# Tuning an antibody against Spt5

The target is the transcription elongation factor Spt5 from Euryarchaeota, possibly just one domain of it: MGIYAVKTTASQETTVADMLADRDNPGVLSALVPSDVTAYVLVEAEDENAVDRAIDRIPHAHSMVEGQTSMQEVEHFLTPKPSVSGVNEGDVVEIISGPFKGEKARIKRIDESSEEVTVELHESTVPIPVTVRGDHIRVLDSEER

The starting binder is an antibody Fv: VH: QVQLQESGPGLVAPSQSLSITCTVSGFSLTSSNVNWVRQPPGKGLEWLGMIDFDGDTGYNSALKSRLSISKDNSKSQVFLKMNSLHTDDTARYYCARKKFGALFYWGQGTTVTVSS VL: DIVLTQSPASLSASVGETVTITCRASGNVYNRLAWYQQKQGKSPQLLVYYGSNLADGVPSRFSGSGSGTQYSLKINSLQPDDFGSYYCQHGYDNTYTFGGGTKLEIK

Co-folded model of the target and the binder:
């Protein structure tokens, strides 16, 4: 009995997890899509061979990592992280998703409970605050500003 | 330590049947898939077929009508049978254990000559 | 059935050269593509699995790459021990097929 990692095509993690949990995969007990790591599925199985057999027939299951995933690594994947962890008011960020993708902005307010930040776009001719999710921004270092 | 060893008849007459046994150790046939591969003298590798942990089989479509793969889990043996032999079936025959979509562990192979 | 087209069928090269062998699949093999080296009179030996993972003990001058239907094996700085035959193989959906092989000879 152990936990194993399966590498997948990005955005196909849930599809692969659903196929792994199908009852036609003897020895596979459960599959979990980690919330903060892309392109992987964690699989609880009787042994490594059960996972190896199961992925043989699953599209988008590219490979499995040899050996078990440690309990410490599993705890890491199961512990939610706030998406606004490590950002501060006044930080300069780039928006990396959504309708303002590619715009530089300054953080004006952080709402940890909703995991959102309110930013002010640098290149806007109108200084309208925009609220985006914390995982839709990347903090810029001094050379990128 | 994973090992596979093939045992076959050596010389077989045309139109007869071939039987080869693969004896395995270091892993269980109830948890692993075994494949059969042959290589005619001076030629490339040809996949023949496989038997999975559950006893399901797959075969090379060009040879399927002549092939049968079976196993005895308690004896750690996998069996290849090929009917209606011709001289083109002269080859070295291998069994191999699958891991990670590839054949990680190979037997030494056994040579079978089909000749009058 | 998936057909693997391996090229070139033969290749002459000198020690120290870099060579690339290609394997094209007739359909997606979902990264279940392996490469084997076979020296005369010996069983095949696995070099690469999952398209790019080196098997234990394989020198880092070997590398596999590719995805979908197009895969390559690259050998940097050829050594005398690298001459022999090379085969690609797919192993998806309990079906296994070999490419036609590439004979790598010293020039």
């Amino acid at each position: 009995m152990g936990i194993y990692a399966v590498k997948t095509t990005a955005s196909q993690e849930t599809t692969v997890a659903d196929m792994l949990a199908d009852r036609d995969n003897p020895g596979v007990l459960s599959a979990l899509v980690p919330s903060d790591v892309t392109a992987y599925v964690l699989v609880e199985a009787e042994d490594e061979n059960a996972v190896d057999r199961a992925i043989d027939r699953i599209p988008h299951a590219h490979s499995m990592v040899e050996g078990q995933t440690s309990m410490q690594e599993v705890e890491h994947f199961l512990t939610p992280k706030p998406s606004v962890s490590g950002v501060n008011e006044g930080d300069v960020v780039e928006i990396i998703s959504g309708p303002f993708k590619g715009e530089k902005a300054r953080i004006k307010r952080i709402d940890e409970s909703s995991e959102e930040v309110t930013v002010e776009l640098h290149e806007s001719t109108v200084p309208i605050p925009v609220t985006v999710r914390g995982d839709h921004i990347r903090v810029l270092d001094s050379e990128e500003r | 330590q994973v090992q596979l060893q093939e045992s076959g008849p050596g010389l077989v007459a045309p139109s007869q049947s071939l039987s080869i046994t693969c004896t395995v150790s270091g892993f269980s046939l109830t948890s692993s898939n075994v494949n059969w591969v042959r290589q005619p003298p001076g030629k490339g590798l040809e996949w023949l077929g496989m038997i999975d942990f559950d006893g399901d089989t797959g075969y090379n479509s060009a040879l399927k009508s002549r092939l049968s793969i079976s196993k005895d889990n308690s004896k750690s043996q996998v069996f290849l049978k090929m009917n209606s032999l011709h001289t083109d079936d002269t080859a070295r025959y291998y069994c191999a254990r699958k891991k990670f979509g590839a054949l990680f562990y190979w037997g030494q192979g056994t040579t079978v000559t089909v000749s009058s | 059935d998936i057909v693997l087209t391996q090229s070139p069928a033969s290749l002459s090269a000198s020690v120290g050269e870099t060579v690339t062998i290609t394997c094209r699949a007739s359909g997606n093999v979902y990264n279940r593509l392996a490469w084997y080296q076979q020296k005369q009179g010996k069983s095949p030996q696995l070099l690469v699995y999952y398209g790019s993972n080196l098997a234990d003990g394989v020198p880092s001058r070997f590398s596999g790459s590719g995805s979908g239907t197009q895969y390559s094996l690259k050998i940097n700085s050829l050594q005398p021990d690298d001459f022999g035959s090379y085969y690609c193989q797919h192993g998806y959906d309990n079906t296994y097929t070999f490419g036609g092989g590439t004979k790598l000879e010293i020039k």

The site centers on a charged Spt5 helix carrying E48, D52, R53, D56 and R57. Nearby, P26, P59 and the strand from H62 to M64 offer surfaces to pack against.

Antibody residues carry H: for the heavy chain or L: for the light chain, and are numbered sequentially along each. Unprefixed residues belong to Spt5. Every structure and binding effect here is computed rather than measured.

## Round 1: H:N33K/L:N31D/L:Y96F

What do two new charges and one less hydroxyl do?

Prediction: H:N33K/L:N31D/L:Y96F leaves expected binding about the same, so the starting design stays.

H:K33 forms a salt bridge with D56, which the asparagine only grazes, and L:D31 trades packing on H62 for a bridge to K7. Neither ring at L:96 makes steady contact. Meanwhile H:K98 loses its bridge to D52, perhaps offsetting the gains.

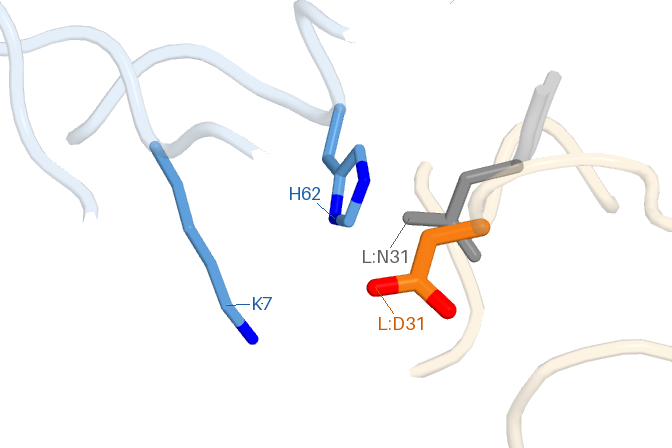
L:N31D with K7 and H62, showing the old side chain in gray, the new in orange and target residues in blue. Each close-up shows one of several predicted models, with close polar atoms joined by dashes; the description keeps to bonds found in a majority of the models.

## Round 2: H:G101V/L:Y50F

How about a valine in CDR-H3 and a phenylalanine in CDR-L2?

Prediction: H:G101V/L:Y50F is expected to hurt badly and is dropped.

Originally, H:G101 brushes D52 and L:Y50 rests against S63. The variant cannot be placed reliably, so its contacts are unknown. The loop may need glycine's flexibility, or the tyrosine hydroxyl may matter.

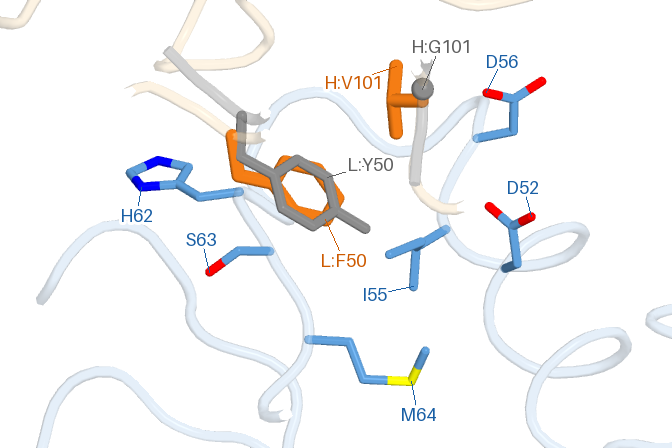
H:G101V/L:Y50F with D52, D56, S63 and M64.

## Round 3: L:Y30V

What happens when a CDR-L1 tyrosine shrinks to valine?

Prediction: L:Y30V makes little difference to modelled binding and is not kept.

The tyrosine packs against P59, whereas the valine leans on H62, which L:N31 stops touching. One modest contact seems to substitute for another.

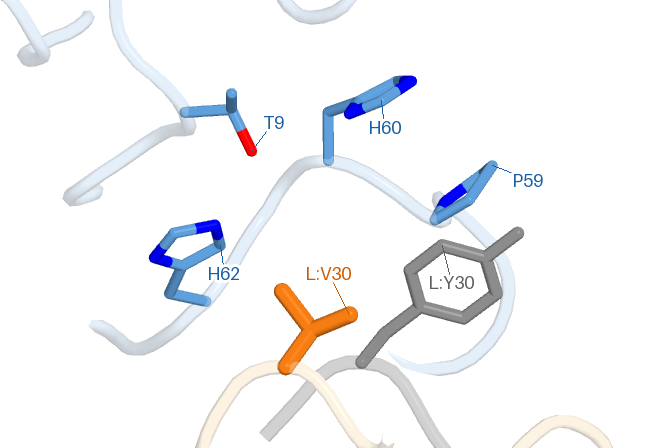
L:Y30V with T9, P59, H60 and H62.

## Round 4: H:S31I

Does a hydrophobic side chain in CDR-H1 change anything?

Prediction: With H:S31I, expected binding holds level, and the starting design remains.

Isoleucine preserves serine's backbone hydrogen bond to R53 and adds packing against N49. A greasy contact with a polar residue may be worth little.

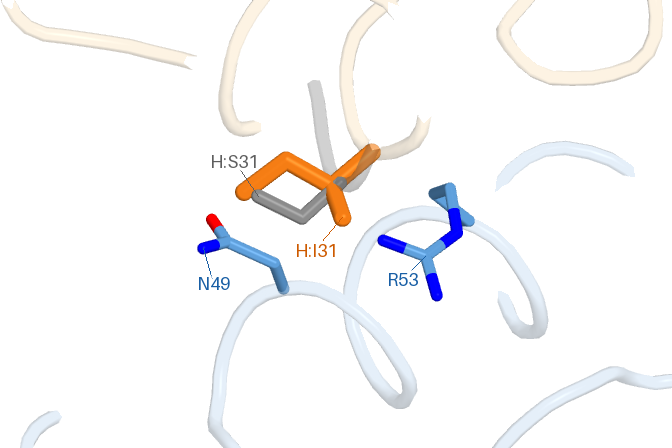
H:S31I with N49 and R53.

## Round 5: H:S31D/H:N33Q

What about aspartate there, with a longer amide nearby?

Prediction: H:S31D/H:N33Q is a better predicted binder and becomes the best design so far.

H:D31 retains the backbone bond to R53 and adds a hydrogen bond to N49, while H:Q33 gives up a faint contact with D56. The new bond may contribute, but the contacts do not readily explain the gain. H:D31 sits near the like-charged D47, the bridges from H:D52 to R57 and H:K98 to D52 disappear, and H:F100 leaves E48.

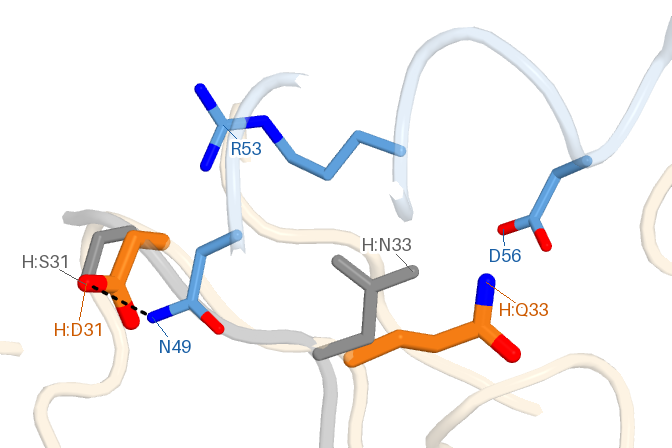
H:S31D/H:N33Q with N49, R53 and D56.

## Round 6: H:R97S/L:Y30D/L:R32V

What follows from removing two arginines and adding an acid?

Prediction: H:R97S/L:Y30D/L:R32V is a far poorer predicted binder and is discarded.

In CDR-L1, L:R32 hydrogen-bonds to the target backbone at I55, D56, I58, P59 and A61, something valine's side chain cannot do. The antibody adopts a different pose, with L:V32 against Spt5's P99 and F100. L:D30 loses tyrosine's packing on P59, and H:S97 loses a glancing contact with N49. Removing the L:R32 network is a plausible cause, though it is not tested alone.

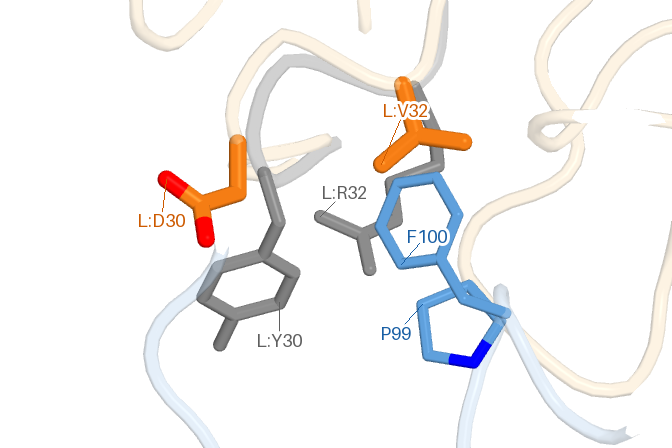
L:R32V/L:Y30D with Spt5's P99 and F100, the old binder overlaid on the new pose.

## Round 7: H:D31Y/L:Y30L/L:Y92R

How do tyrosine, leucine and arginine fare across three loops?

Prediction: H:D31Y/L:Y30L/L:Y92R is expected to hurt, so the round 5 design stands.

H:Y31 replaces the hydrogen bond to N49 with packing, and L:L30 still meets P59. In CDR-L3, L:R92 loses tyrosine's contacts with R57 and P59, possibly repelled by R57. H:F53 also leaves P26. New links from H:R97 to N49 and H:K99 to E48 apparently fail to compensate.

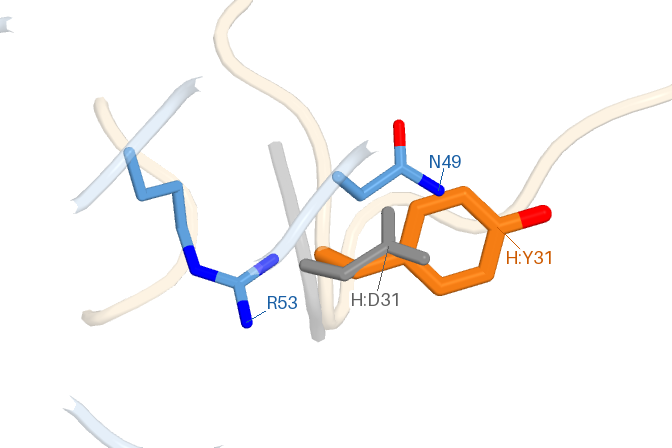
H:D31Y with N49 and R53.

## Round 8: H:D31I/H:F100K

What if CDR-H1 loses a charge and CDR-H3 gains one?

Prediction: H:D31I/H:F100K gives a poorer predicted binder and is set aside.

H:K100 keeps the backbone bond to D52 and bridges to E48, but loses phenylalanine's packing on D52 and M64. H:I31 packs against N49 instead of hydrogen-bonding to it. An exposed salt bridge competes with water and may not repay these losses.

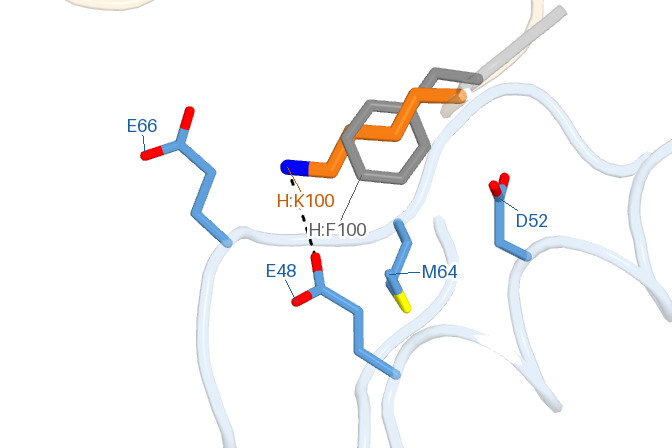
H:F100K with E48, D52, M64 and E66.

## Round 9: L:Y92Q

How does glutamine compare with tyrosine in CDR-L3?

Prediction: L:Y92Q is expected to help and joins the best design so far.

Tyrosine packs against R57 and P59, while glutamine only skims I58, P59 and A61. Elsewhere, H:D52 regains its bridge to R57, although it nears the like-charged D56. H:D31 moves away from D47 and exchanges its earlier bonds for a backbone bond to N49. The benefit may come from the wider interface resettling around a smaller residue.

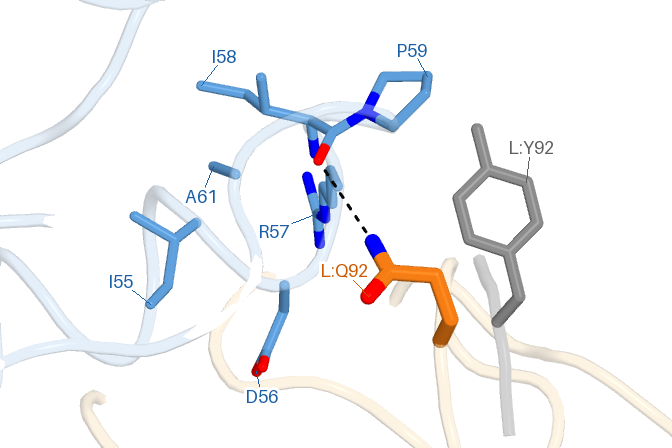
L:Y92Q with R57, I58, P59 and A61.

## Round 10: H:D31T/H:F100A

What do threonine and alanine do at these heavy-chain contacts?

Prediction: H:D31T/H:F100A is a much poorer predicted binder and is not adopted.

Alanine preserves the backbone bond to D52 but none of the ring's packing on E48, D52, M64 and E66. H:T31 shifts its backbone bond from N49 to R53, and the links from H:D54 to R57 and L:Y50 to the M64 backbone vanish. Together with round 8, this suggests the ring matters, though both rounds also change H:31.

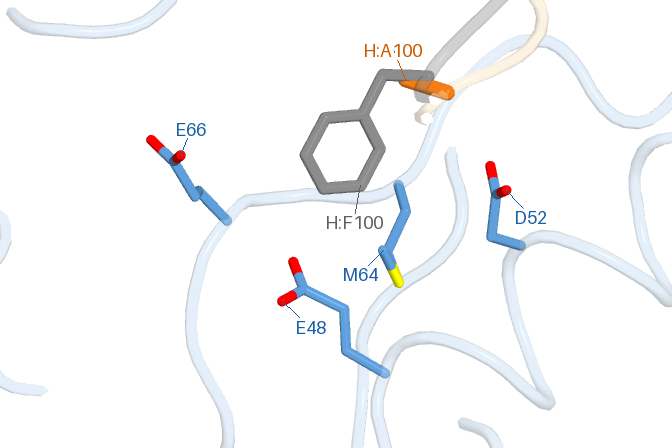
H:F100A with E48, D52, M64 and E66.

## Round 11: H:D54R/L:D93N

What comes of replacing acids in CDR-H2 and CDR-L3?

Prediction: H:D54R/L:D93N is expected neither to help nor to hurt, so the round 9 design stays.

H:R54 swaps a salt bridge with R57 for packing against that like charge, and hydrogen-bonds to the D24 backbone. L:N93 turns a marginal contact into a backbone-to-backbone bond with D56. Gains and losses appear to balance.

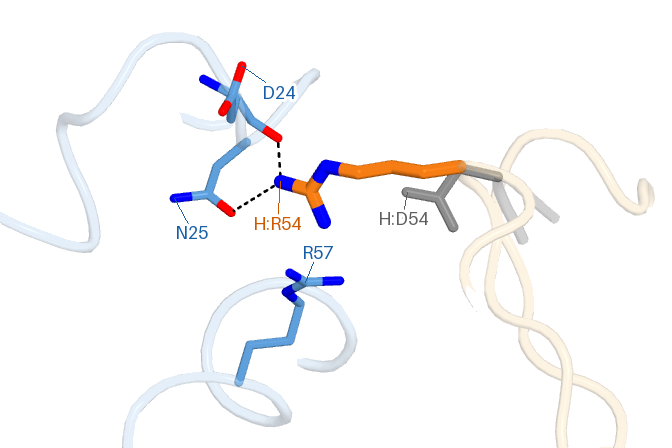
H:D54R with D24, N25 and R57.

## Round 12: H:D54R/H:K98T/L:D93N

And if a CDR-H3 lysine also becomes threonine?

Prediction: H:D54R/H:K98T/L:D93N roughly matches the best design so far in modelled binding and is not kept.

H:R54 and L:N93 again bond to the backbones of D24 and D56. H:T98 loses lysine's salt bridges to D52 and D56, while L:Q92 gains hydrogen bonds to the I55 and A61 backbones. Either those bridges contribute little or the new bonds cover the loss.

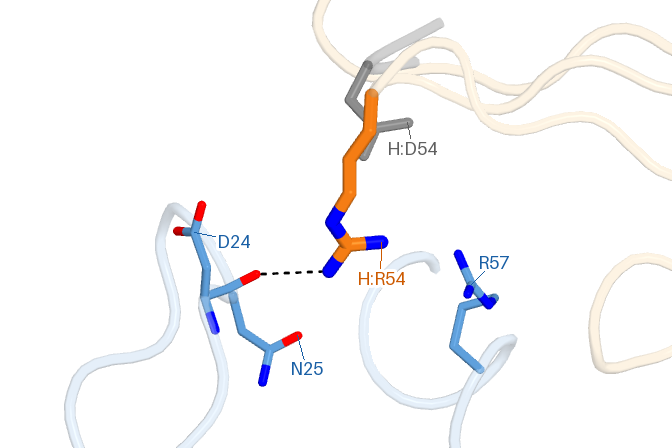
H:D54R with D24, N25 and R57.

## Round 13: H:F53I/L:Y30L

What happens when two aromatic residues turn aliphatic?

Prediction: H:F53I/L:Y30L is expected to hurt substantially and is dropped.

In CDR-H2, H:F53 spans P26 and R53, but isoleucine reaches only R53. L:Y30, by now against H62, becomes a leucine that hardly meets the target, and H:K98 loses its bridge to D52. Since L:30 tolerates valine in round 3, H:F53I is the likelier cause, although that test uses an earlier design.

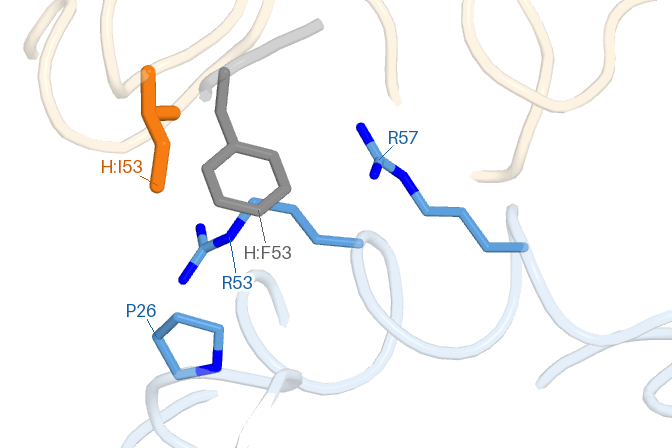
H:F53I with P26, R53 and R57.

## Round 14: H:D54R/H:K98T/L:N94Y

How do round 12's heavy-chain mutations combine with a CDR-L3 tyrosine?

Prediction: H:D54R/H:K98T/L:N94Y yields a better predicted binder, and all three mutations carry forward.

L:Y94 packs against R57, which asparagine only brushes. H:R54 rests on D24, H:F53 extends to R57, and L:Q92 engages D56 and the I55 backbone. The salt bridges from H:52, H:54 and H:98 are gone. Aromatic rings pair well with arginine's flat, charged group, and the contrast with round 12 points toward L:N94Y, though those variants also differ at L:93.

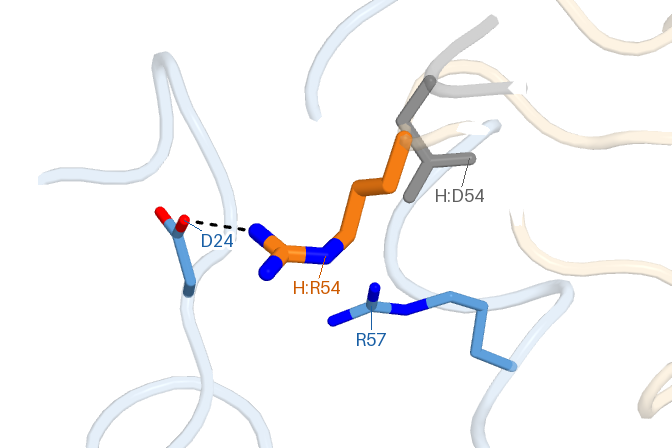
H:D54R with D24 and R57.

## Round 15: H:R54K/L:R32Y/L:D93N

What if two arginines become lysine and tyrosine, and an acid becomes an amide?

Prediction: H:R54K/L:R32Y/L:D93N is expected to hurt severely, leaving the round 14 design in place.

Beforehand, H:R54 touches D24, L:R32 bridges to D56 and bonds to the H62 backbone, and L:D93 contacts D56 and P59. No trustworthy pose emerges afterward. Because the lysine swap is conservative and L:D93N appears in two neutral variants, suspicion falls on L:R32Y.

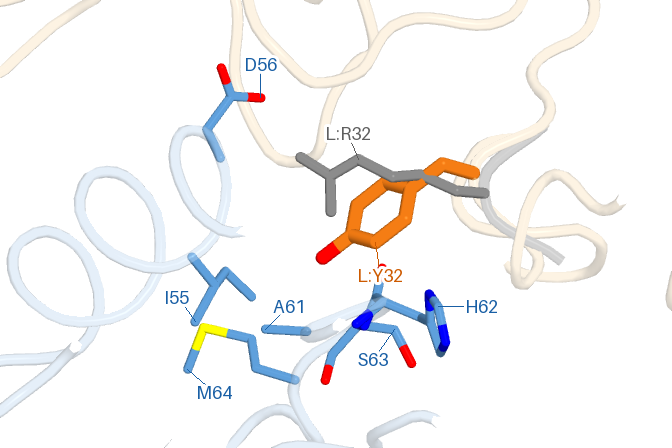
L:R32Y with I55, D56, A61 and H62, the variant overlaid on the earlier design's pose.

## Round 16: H:D31Y/L:G91S

What does extra bulk do in CDR-H1 and CDR-L3?

Prediction: H:D31Y/L:G91S makes a far poorer predicted binder and is discarded.

H:Y31 packs against R53 in place of the backbone bond to N49, and L:S91 loses glycine's slight contact with D56. H:F53 leaves R57, H:F100 leaves E66, and L:Q92 loses its bond to I55. Such scattered losses suggest that one or both larger residues disturb the overall fit.

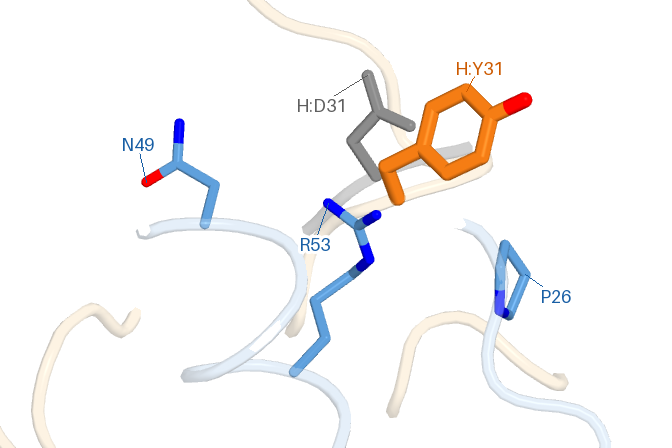
H:D31Y with P26, N49 and R53.

## The final design

The overall best comes from round 14: VH: QVQLQESGPGLVAPSQSLSITCTVSGFSLTDSQVNWVRQPPGKGLEWLGMIDFRGDTGYNSALKSRLSISKDNSKSQVFLKMNSLHTDDTARYYCARTKFGALFYWGQGTTVTVSS VL: DIVLTQSPASLSASVGETVTITCRASGNVYNRLAWYQQKQGKSPQLLVYYGSNLADGVPSRFSGSGSGTQYSLKINSLQPDDFGSYYCQHGQDYTYTFGGGTKLEIK

It carries H:S31D/H:N33Q/H:D54R/H:K98T/L:Y92Q/L:N94Y and is a far better predicted binder than the start, with a confidently modelled interface.

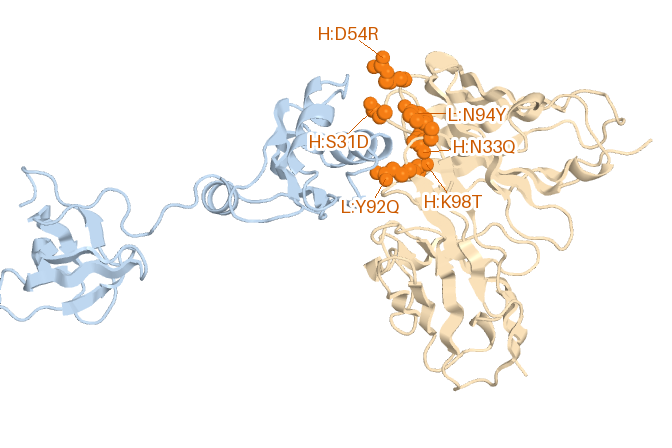
The final complex, with Spt5 in pale blue, the antibody in pale orange and mutated side chains as orange spheres.

## What Spt5 wants from a binder

The predictions favor aromatic packing around the charged helix: H:F100 against E48, D52, M64 and E66, H:F53 across P26, R53 and R57, and L:Y94 on R57. L:Y50 covers S63 and M64 on the strand.

They also favor polar side chains that reach the target's backbone. Arginine at L:32 bonds to H62 while pairing with D56, and glutamine at L:92 bonds to I55, I58 and A61. Near N49, the preference is for aspartate at H:31 together with glutamine at H:33.

Salt bridges alone are a weak guide, since variants add them without predicted benefit and shed them without predicted harm. The changes to avoid are removing the rings at H:53 or H:100, replacing L:R32, putting tyrosine at H:31, and enlarging H:G101 or L:G91. Each appears only in poorer predicted binders, but always alongside other mutations, so the individual blame remains an inference.